Q: The target is a transthyretin-like family-containing protein from Strongyloides.

Target sequence: MIGFYKLFISLIILIYETNGKWPPSNLFITAIMGEVKCKYENEKKIVVTLYTMDRRKKKEIVLSSRYAEYGRPFLISGTYRSFTRPDFYLKIYHSCHKYSRIPYIERFDMKIDKYYVNRFQTKPHFLTLDDIELSKLKGQKISYGFYKKQTKF

Starting binder: MLSKKERKKIIKKAVKKYREYQKRISEYSENKKKMSPEEKKKLMNEFKEWFKELMKTFTEDDLEYFFYLLN

Structure prediction before any mutation:
Amino acid sequence: MIGFYKLFISLIILIYETNGKWPPSNLFITAIMGEVKCKYENEKKIVVTLYTMDRRKKKEIVLSSRYAEYGRPFLISGTYRSFTRPDFYLKIYHSCHKYSRIPYIERFDMKIDKYYVNRFQTKPHFLTLDDIELSKLKGQKISYGFYKKQTKF
Amino acid sequence: MLSKKERKKIIKKAVKKYREYQKRISEYSENKKKMSPEEKKKLMNEFKEWFKELMKTFTEDDLEYFFYLLN
Repeated sequence: MIGFYKLFISLIILIYETNGKWPPSNLFITAIMGEVKCKYENEKKIVVTLYTMDRRKKKEIVLSSRYAEYGRPFLISGTYRSFTRPDFYLKIYHSCHKYSRIPYIERFDMKIDKYYVNRFQTKPHFLTLDDIELSKLKGQKISYGFYKKQTKF
Repeated sequence: MLSKKERKKIIKKAVKKYREYQKRISEYSENKKKMSPEEKKKLMNEFKEWFKELMKTFTEDDLEYFFYLLN
């Protein structure tokens, strides 16, 4: 019994060392080219973050994060290794709202359609986000303290 | 067959080129007010073709290292 268990474990280790890909997982890729607009003359700087969720959906896993501005195109892309096709999300932190004495940030999230979440071996489909007016999107209000924690990069 | 050192050097050059695309896509020309819609479309198509070719020539390990360096 014990010898058989050790043989089995040794076989697993050997397969891993010689193959490096057993059991197989896949690398999934998305790339997003976008531009957003804001009708208000507010702070133009925004943060765009591409993320996926832990399979147990308890924690966001940031794949890429960058600064962008209203009226300027941005490019963001990322990968995630998974056995099954992961869900990718794009979130945008912005201040596109009427003036407020107590400043706040809005967070807008969108799920990336599976069509744009590609295994690296397949023909990639690039998501283009145009004609998005941030003032027309319903977002979540967040404090500057929380925003600063979420956007350290 | 390329050495690991030579392979890593190629991947680092690709990261630099990707970052140059990000900058070009997000910036107005310092000599112009804004990219025209035609210039923007041309630049985005240029990036798409470059990235497609990268995905054809890189292995999974290459792409994983590329994105590790990029982030």

No binder here has been made or tested; all structures and binding effects are predictions.

Is there any binding benefit from Y18T/L63Y/E64Q?

A: No predicted benefit or harm. Binder position 18 loses its hydrogen bond to target S77, but Y63 supplies one and also bonds to the target's T30 backbone. Binder Q64 gives up a salt bridge to target R81, and the pose shifts. Gains may offset losses. The starting binder remains the working design.

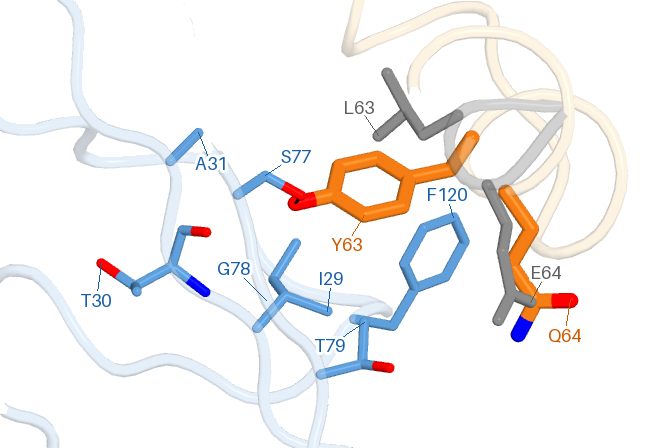
L63Y/E64Q near target T30 and S77, with the old binder overlaid on the new pose, old side chains gray, new ones orange and target residues blue. Only one of the repeated predictions is pictured each time, with dashes for its possible hydrogen bonds; the text goes by what most predictions agree on, which may be fewer bonds.

Q: Is Y28R/E64L a gain or a loss for binding?

A: A predicted gain. Binder L64 trades the salt bridge to target R81 for packing against target L27, which binder E60 now also touches. Position 28 loses its hydrogen bond to the target's G71 backbone. Covering a nonpolar leucine may explain the gain, though neither replacement is isolated. Both enter the working design.

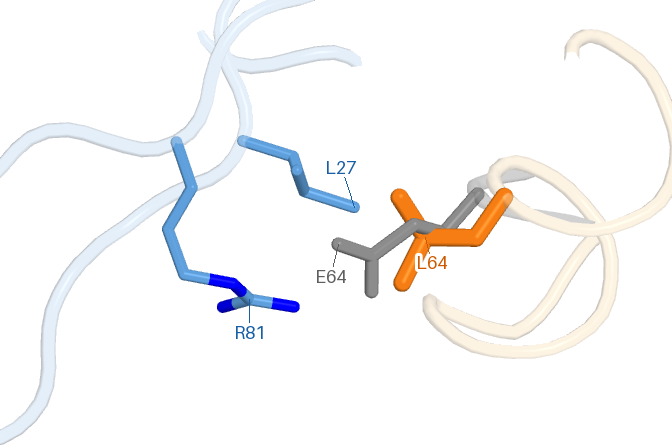
E64L beside target L27 and R81.

Q: Is the Y18I/N71S variant a weaker or stronger partner?

A: Much weaker, the prediction suggests, with no reliable pose. Binder Y18 lies against target L75 and hydrogen-bonds to S77, a bond isoleucine's side chain cannot make. Binder N71 only grazes the target, so losing the tyrosine is the likelier cause. Neither replacement is kept.

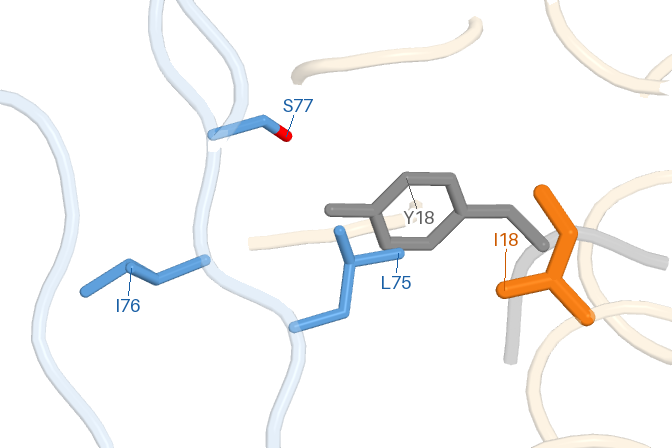
Y18I beside target L75, I76 and S77.

Q: Does binding rise after S26F/M55A?

A: No, it is predicted to fall sharply. Binder position 26 exchanges a backbone hydrogen bond with target R72 for packing. Binder A55 still touches target F120, though alanine may fill the space less well than methionine. The contacts don't clearly explain so large a loss. The pair is dropped.

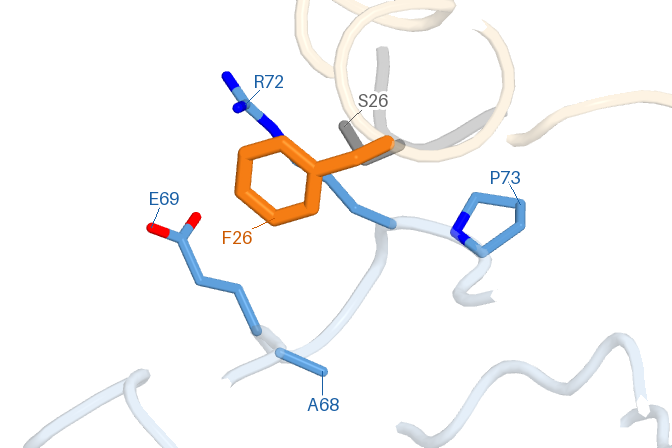
S26F near target R72 and P73.

Q: How would you describe the impact of M55Y/L64K?

A: Strongly negative, as modelled. Binder position 55 leaves target F120 for I29, P124 and F126, while binder K64 loses the packing on target L27. The pose shifts, breaking binder Y18's bond to target S77. Extra bulk, or a charge beside a nonpolar patch, could be responsible. The working design stands.

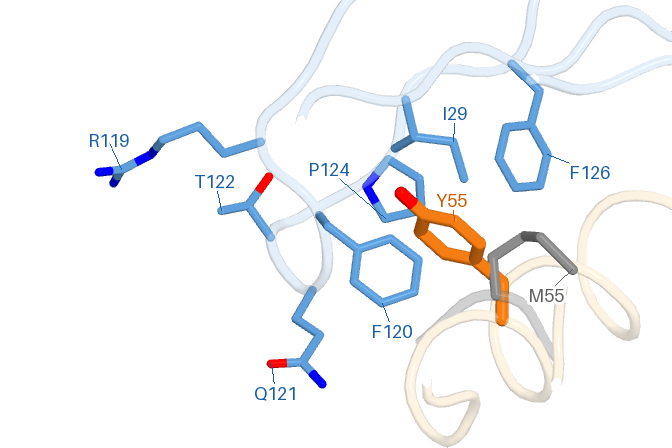
M55Y near target I29, F120, P124 and F126, with the old binder overlaid on the new pose.

Q: Does Y18D/I25L/M55R make the binder less effective?

A: Yes, far less in the prediction, and it docks differently. Binder D18 pairs with target R66 instead of contacting L75 and S77. Binder L25 moves from target residues 73–75 to 67–69, and binder R55 from target F120 to F126. Putting charges at two packing positions may unsettle the original fit. Nothing carries forward.

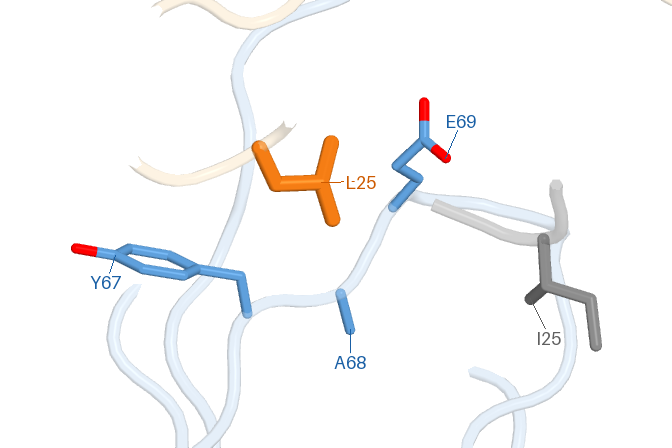
I25L near target Y67, A68 and E69, with the old binder overlaid on the new pose.

Q: Any binding benefit from Y18I/S29A?

A: None; it is a large predicted liability and is discarded. Again no dependable pose emerges. Binder S29 only brushes target R72, so suspicion returns to Y18I. Threonine is tolerated there in the first trial, perhaps because binder Y63 takes over the bond to target S77.

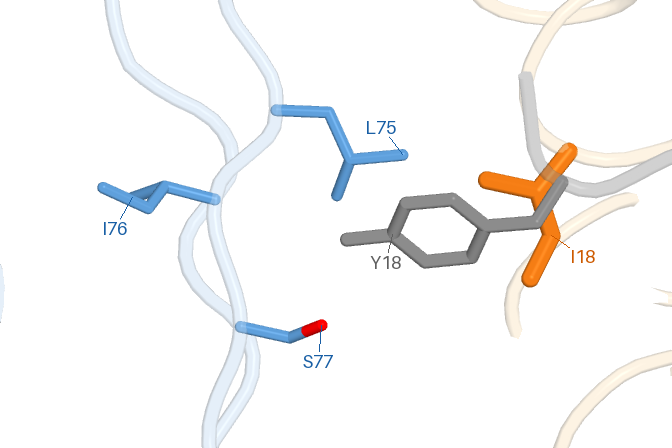
Y18I near target L75 and S77, with the variant overlaid on the earlier pose.

Q: In your view, is P37K/K48E a gain or a loss?

A: A computed gain. Binder K37 reaches target D130, where proline has no lasting contact. Binder E48 leaves target M33 but stays against F126 and hydrogen-bonds to its backbone. Lysine suits an acidic neighbour, and glutamate can accept a bond from a backbone amide, so either may help. Both join the working design.

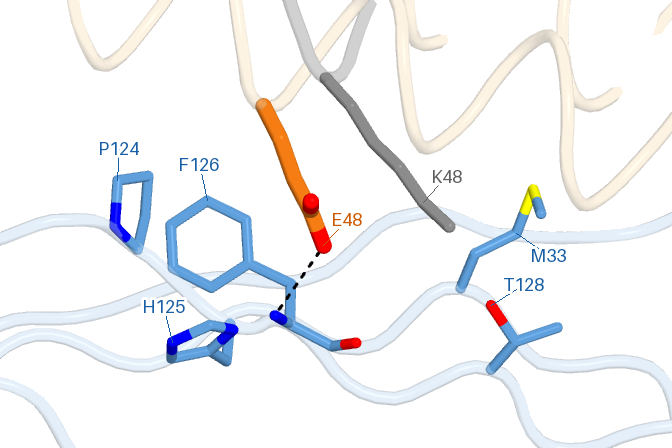
K48E near target M33 and F126.

Q: Does Y21E/F47Y/F67E make a weaker or stronger partner?

A: A far weaker one is predicted. Binder F67 covers target I29, S77, G78 and T79, whereas E67 turns to target L27 and R81. Binder positions 21 and 47 lose touch with target L75, and the pose shifts. A new salt bridge to R81 apparently cannot replace the lost strand packing. All three are dropped.

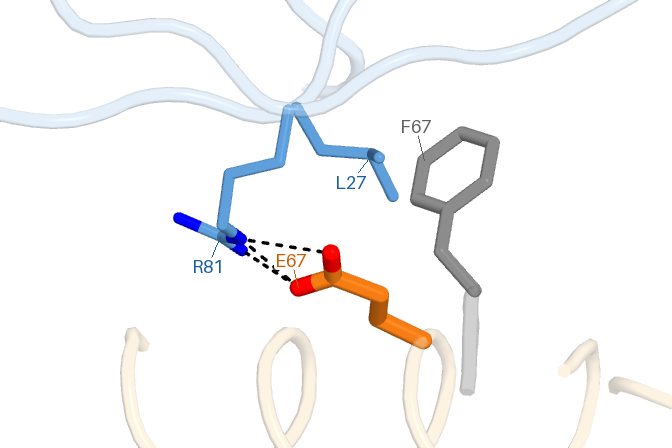
F67E near target L27 and R81, with the old binder overlaid on the new pose.

Q: Determine whether binding rises after K34R/K37N/L63F.

A: No, predicted binding stays flat. Binder R34 adds a salt bridge to target E35 but sits near the target's positive K37, while binder N37 largely lets go of target D130. Binder F63 touches target L27, I29 and F120, just as leucine does. The working design is unchanged.

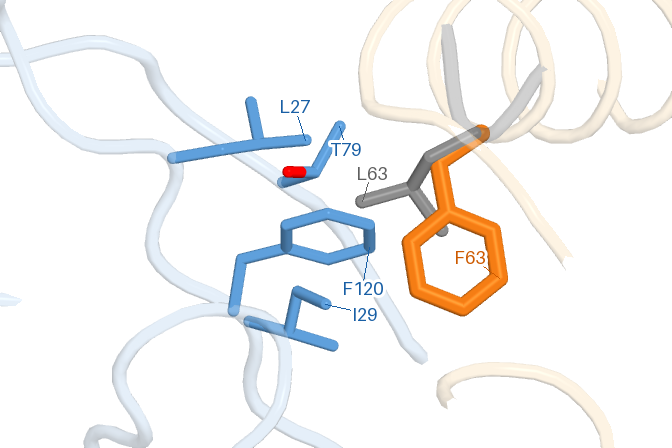
L63F among target L27, I29 and F120.

Q: What impact does Q22E/I25V have?

A: A negligible one is expected. Binder E22 turns a hydrogen bond with target R66 into a salt bridge but loses its bond to the target's L75 backbone, plausibly an even trade. Binder V25 keeps isoleucine's contacts with target M33, P73, F74 and L75. Neither is adopted.

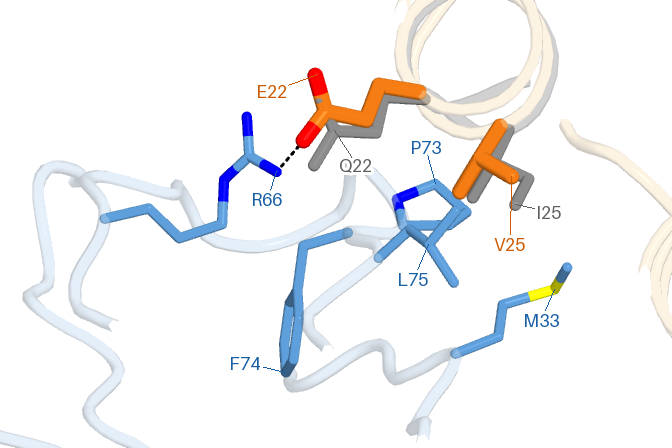
Q22E/I25V near target M33, R66, P73 and L75.

Q: Does K52E/M55E/L70V render the binder less effective?

A: No, it is modelled as more effective. Binder E52 stays against target P124 and gains a salt bridge to K123, whose charge would repel lysine. Binder E55 preserves the packing on target F120 and Q121 and adds a hydrogen bond to Q121's backbone. Binder position 70 has no stable contact either way, so the glutamates are the likelier contributors. All three enter the working design.

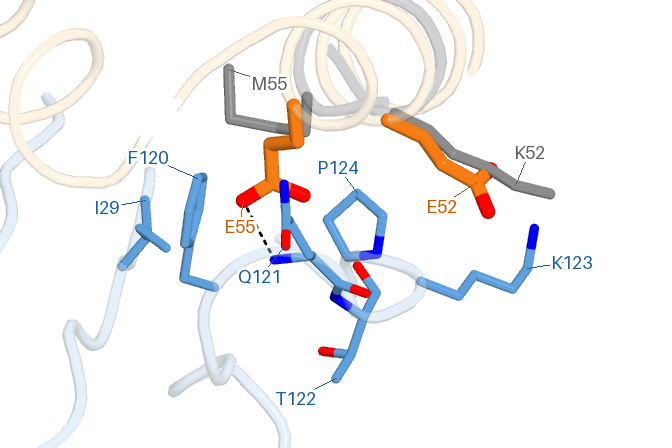
K52E/M55E beside target F120, Q121, K123 and P124.

Q: Any benefit from I25V/L43F?

A: No benefit and no harm, by prediction. Binder F43 rests on target M33, which leucine scarcely reaches, while the shorter binder V25 loses target L75. These packing changes may cancel, and neither is kept.

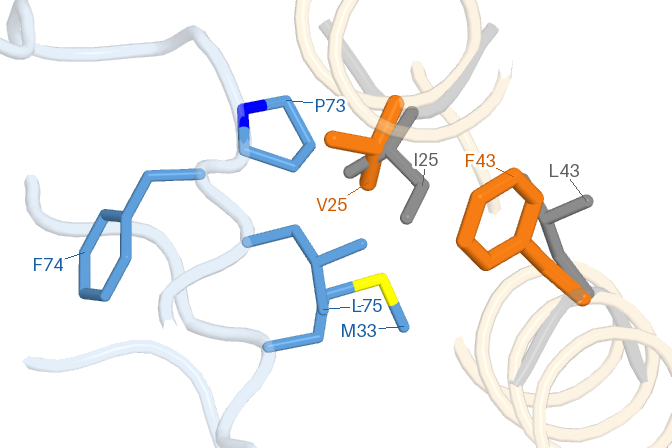
I25V/L43F near target M33, P73 and L75.

Q: Is I25A/L63M a gain or a loss?

A: Neither; the prediction is a wash. Binder A25 only skims the patch around target P73 that isoleucine covers, suggesting that this packing is dispensable here. Binder M63 retains target L27 and F120 but loses I29. The working design stays.

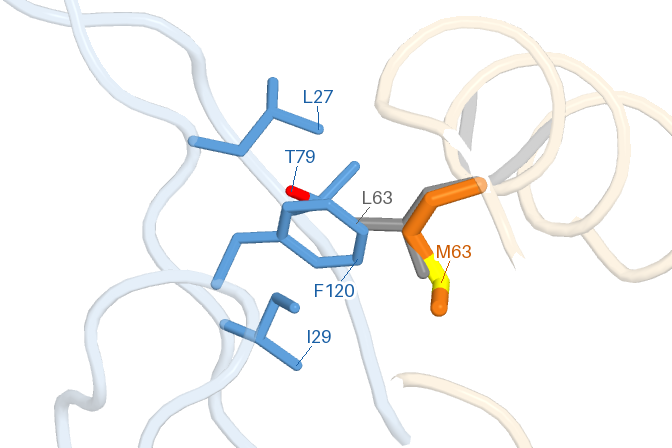
L63M among target L27, I29 and F120.

Q: Is the M44I/E55L variant a weaker or stronger partner?

A: Much weaker, as computed, with no trustworthy pose. Binder M44 lies against target I32, M33 and F126, where branched isoleucine may fit poorly. Leucine at binder position 55 cannot make glutamate's side-chain bond to target Q121. Either could matter, and both are rejected.

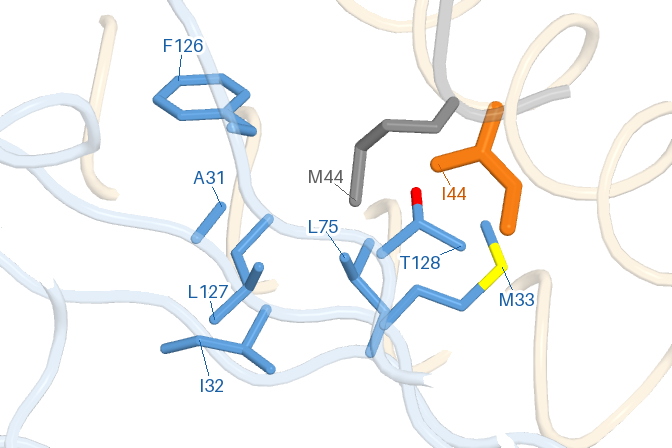
M44I near target I32, M33 and F126, with the variant overlaid on the earlier pose.

Q: Does binding rise with R28F/E48S?

A: No, it is expected to stay level. In the working design, binder R28 now bonds to target E35 and G71; phenylalanine loses both. Binder S48 still touches target F126 but bonds to the backbone of target P124 instead. New packing of binder M44 on target A31 and L75 may compensate. Neither replacement carries forward.

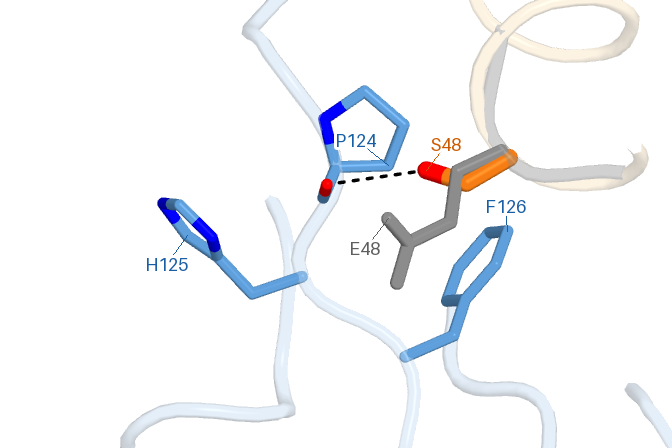
E48S beside target P124, H125 and F126.

Q: How would you describe the impact of F51W/T59I?

A: Negligible, in the prediction. Binder W51 keeps phenylalanine's contacts with target I29 and F126 and adds P124, so a larger ring seems to fit without helping. Binder position 59 only grazes target F120 either way. The working design is retained.

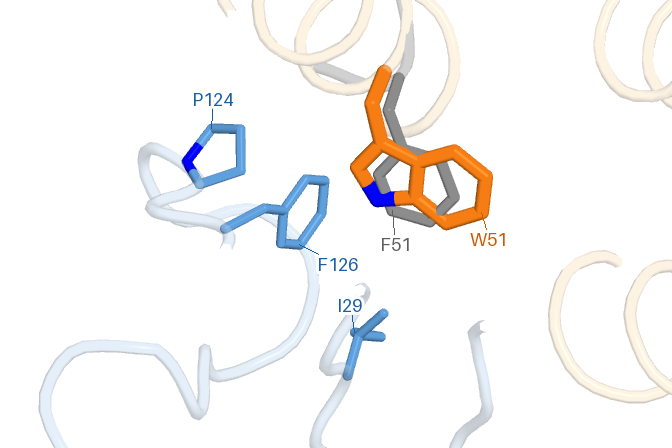
F51W beside target I29, P124 and F126.

Q: Which design is best overall?

A: The one carrying Y28R/P37K/K48E/K52E/M55E/E64L/L70V, predicted to bind far better than the start, with a confidently modelled interface.

Its sequence: MLSKKERKKIIKKAVKKYREYQKRISERSENKKKMSKEEKKKLMNEFEEWFEELEKTFTEDDLLYFFYLVN

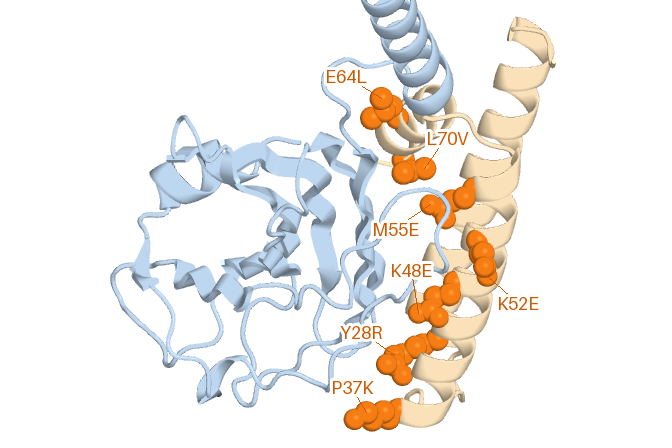
The final complex, with the target pale blue, the binder pale orange and side chains that differ from the start as orange spheres.

Q: What does this target want from a binder?

A: The predictions favor nonpolar and aromatic packing on its strands and the neighbouring loop. Binder Y18 meets target L75 and hydrogen-bonds to S77, binder F67 covers target I29 and residues 77–79, and binder M44, F47 and F51 gather around target F126. Binder L63 and L64 cover target L27.

Around that core, they favor matched charges and backbone hydrogen bonds: binder R28, K34, K37 and K40 facing target E35, D130 and D131, binder E52 facing target K123, and binder E48 and E55 bonding to the target backbone at F126 and Q121.

Binder position 25 tolerates smaller side chains, and 51 and 63 accept other large hydrophobic ones. The predictions disfavor variants with isoleucine or aspartate at 18, isoleucine at 44, lysine at 64, glutamate at 67, or alanine, tyrosine, arginine or leucine at 55. Every trial combines replacements, so these single-position preferences remain inferences.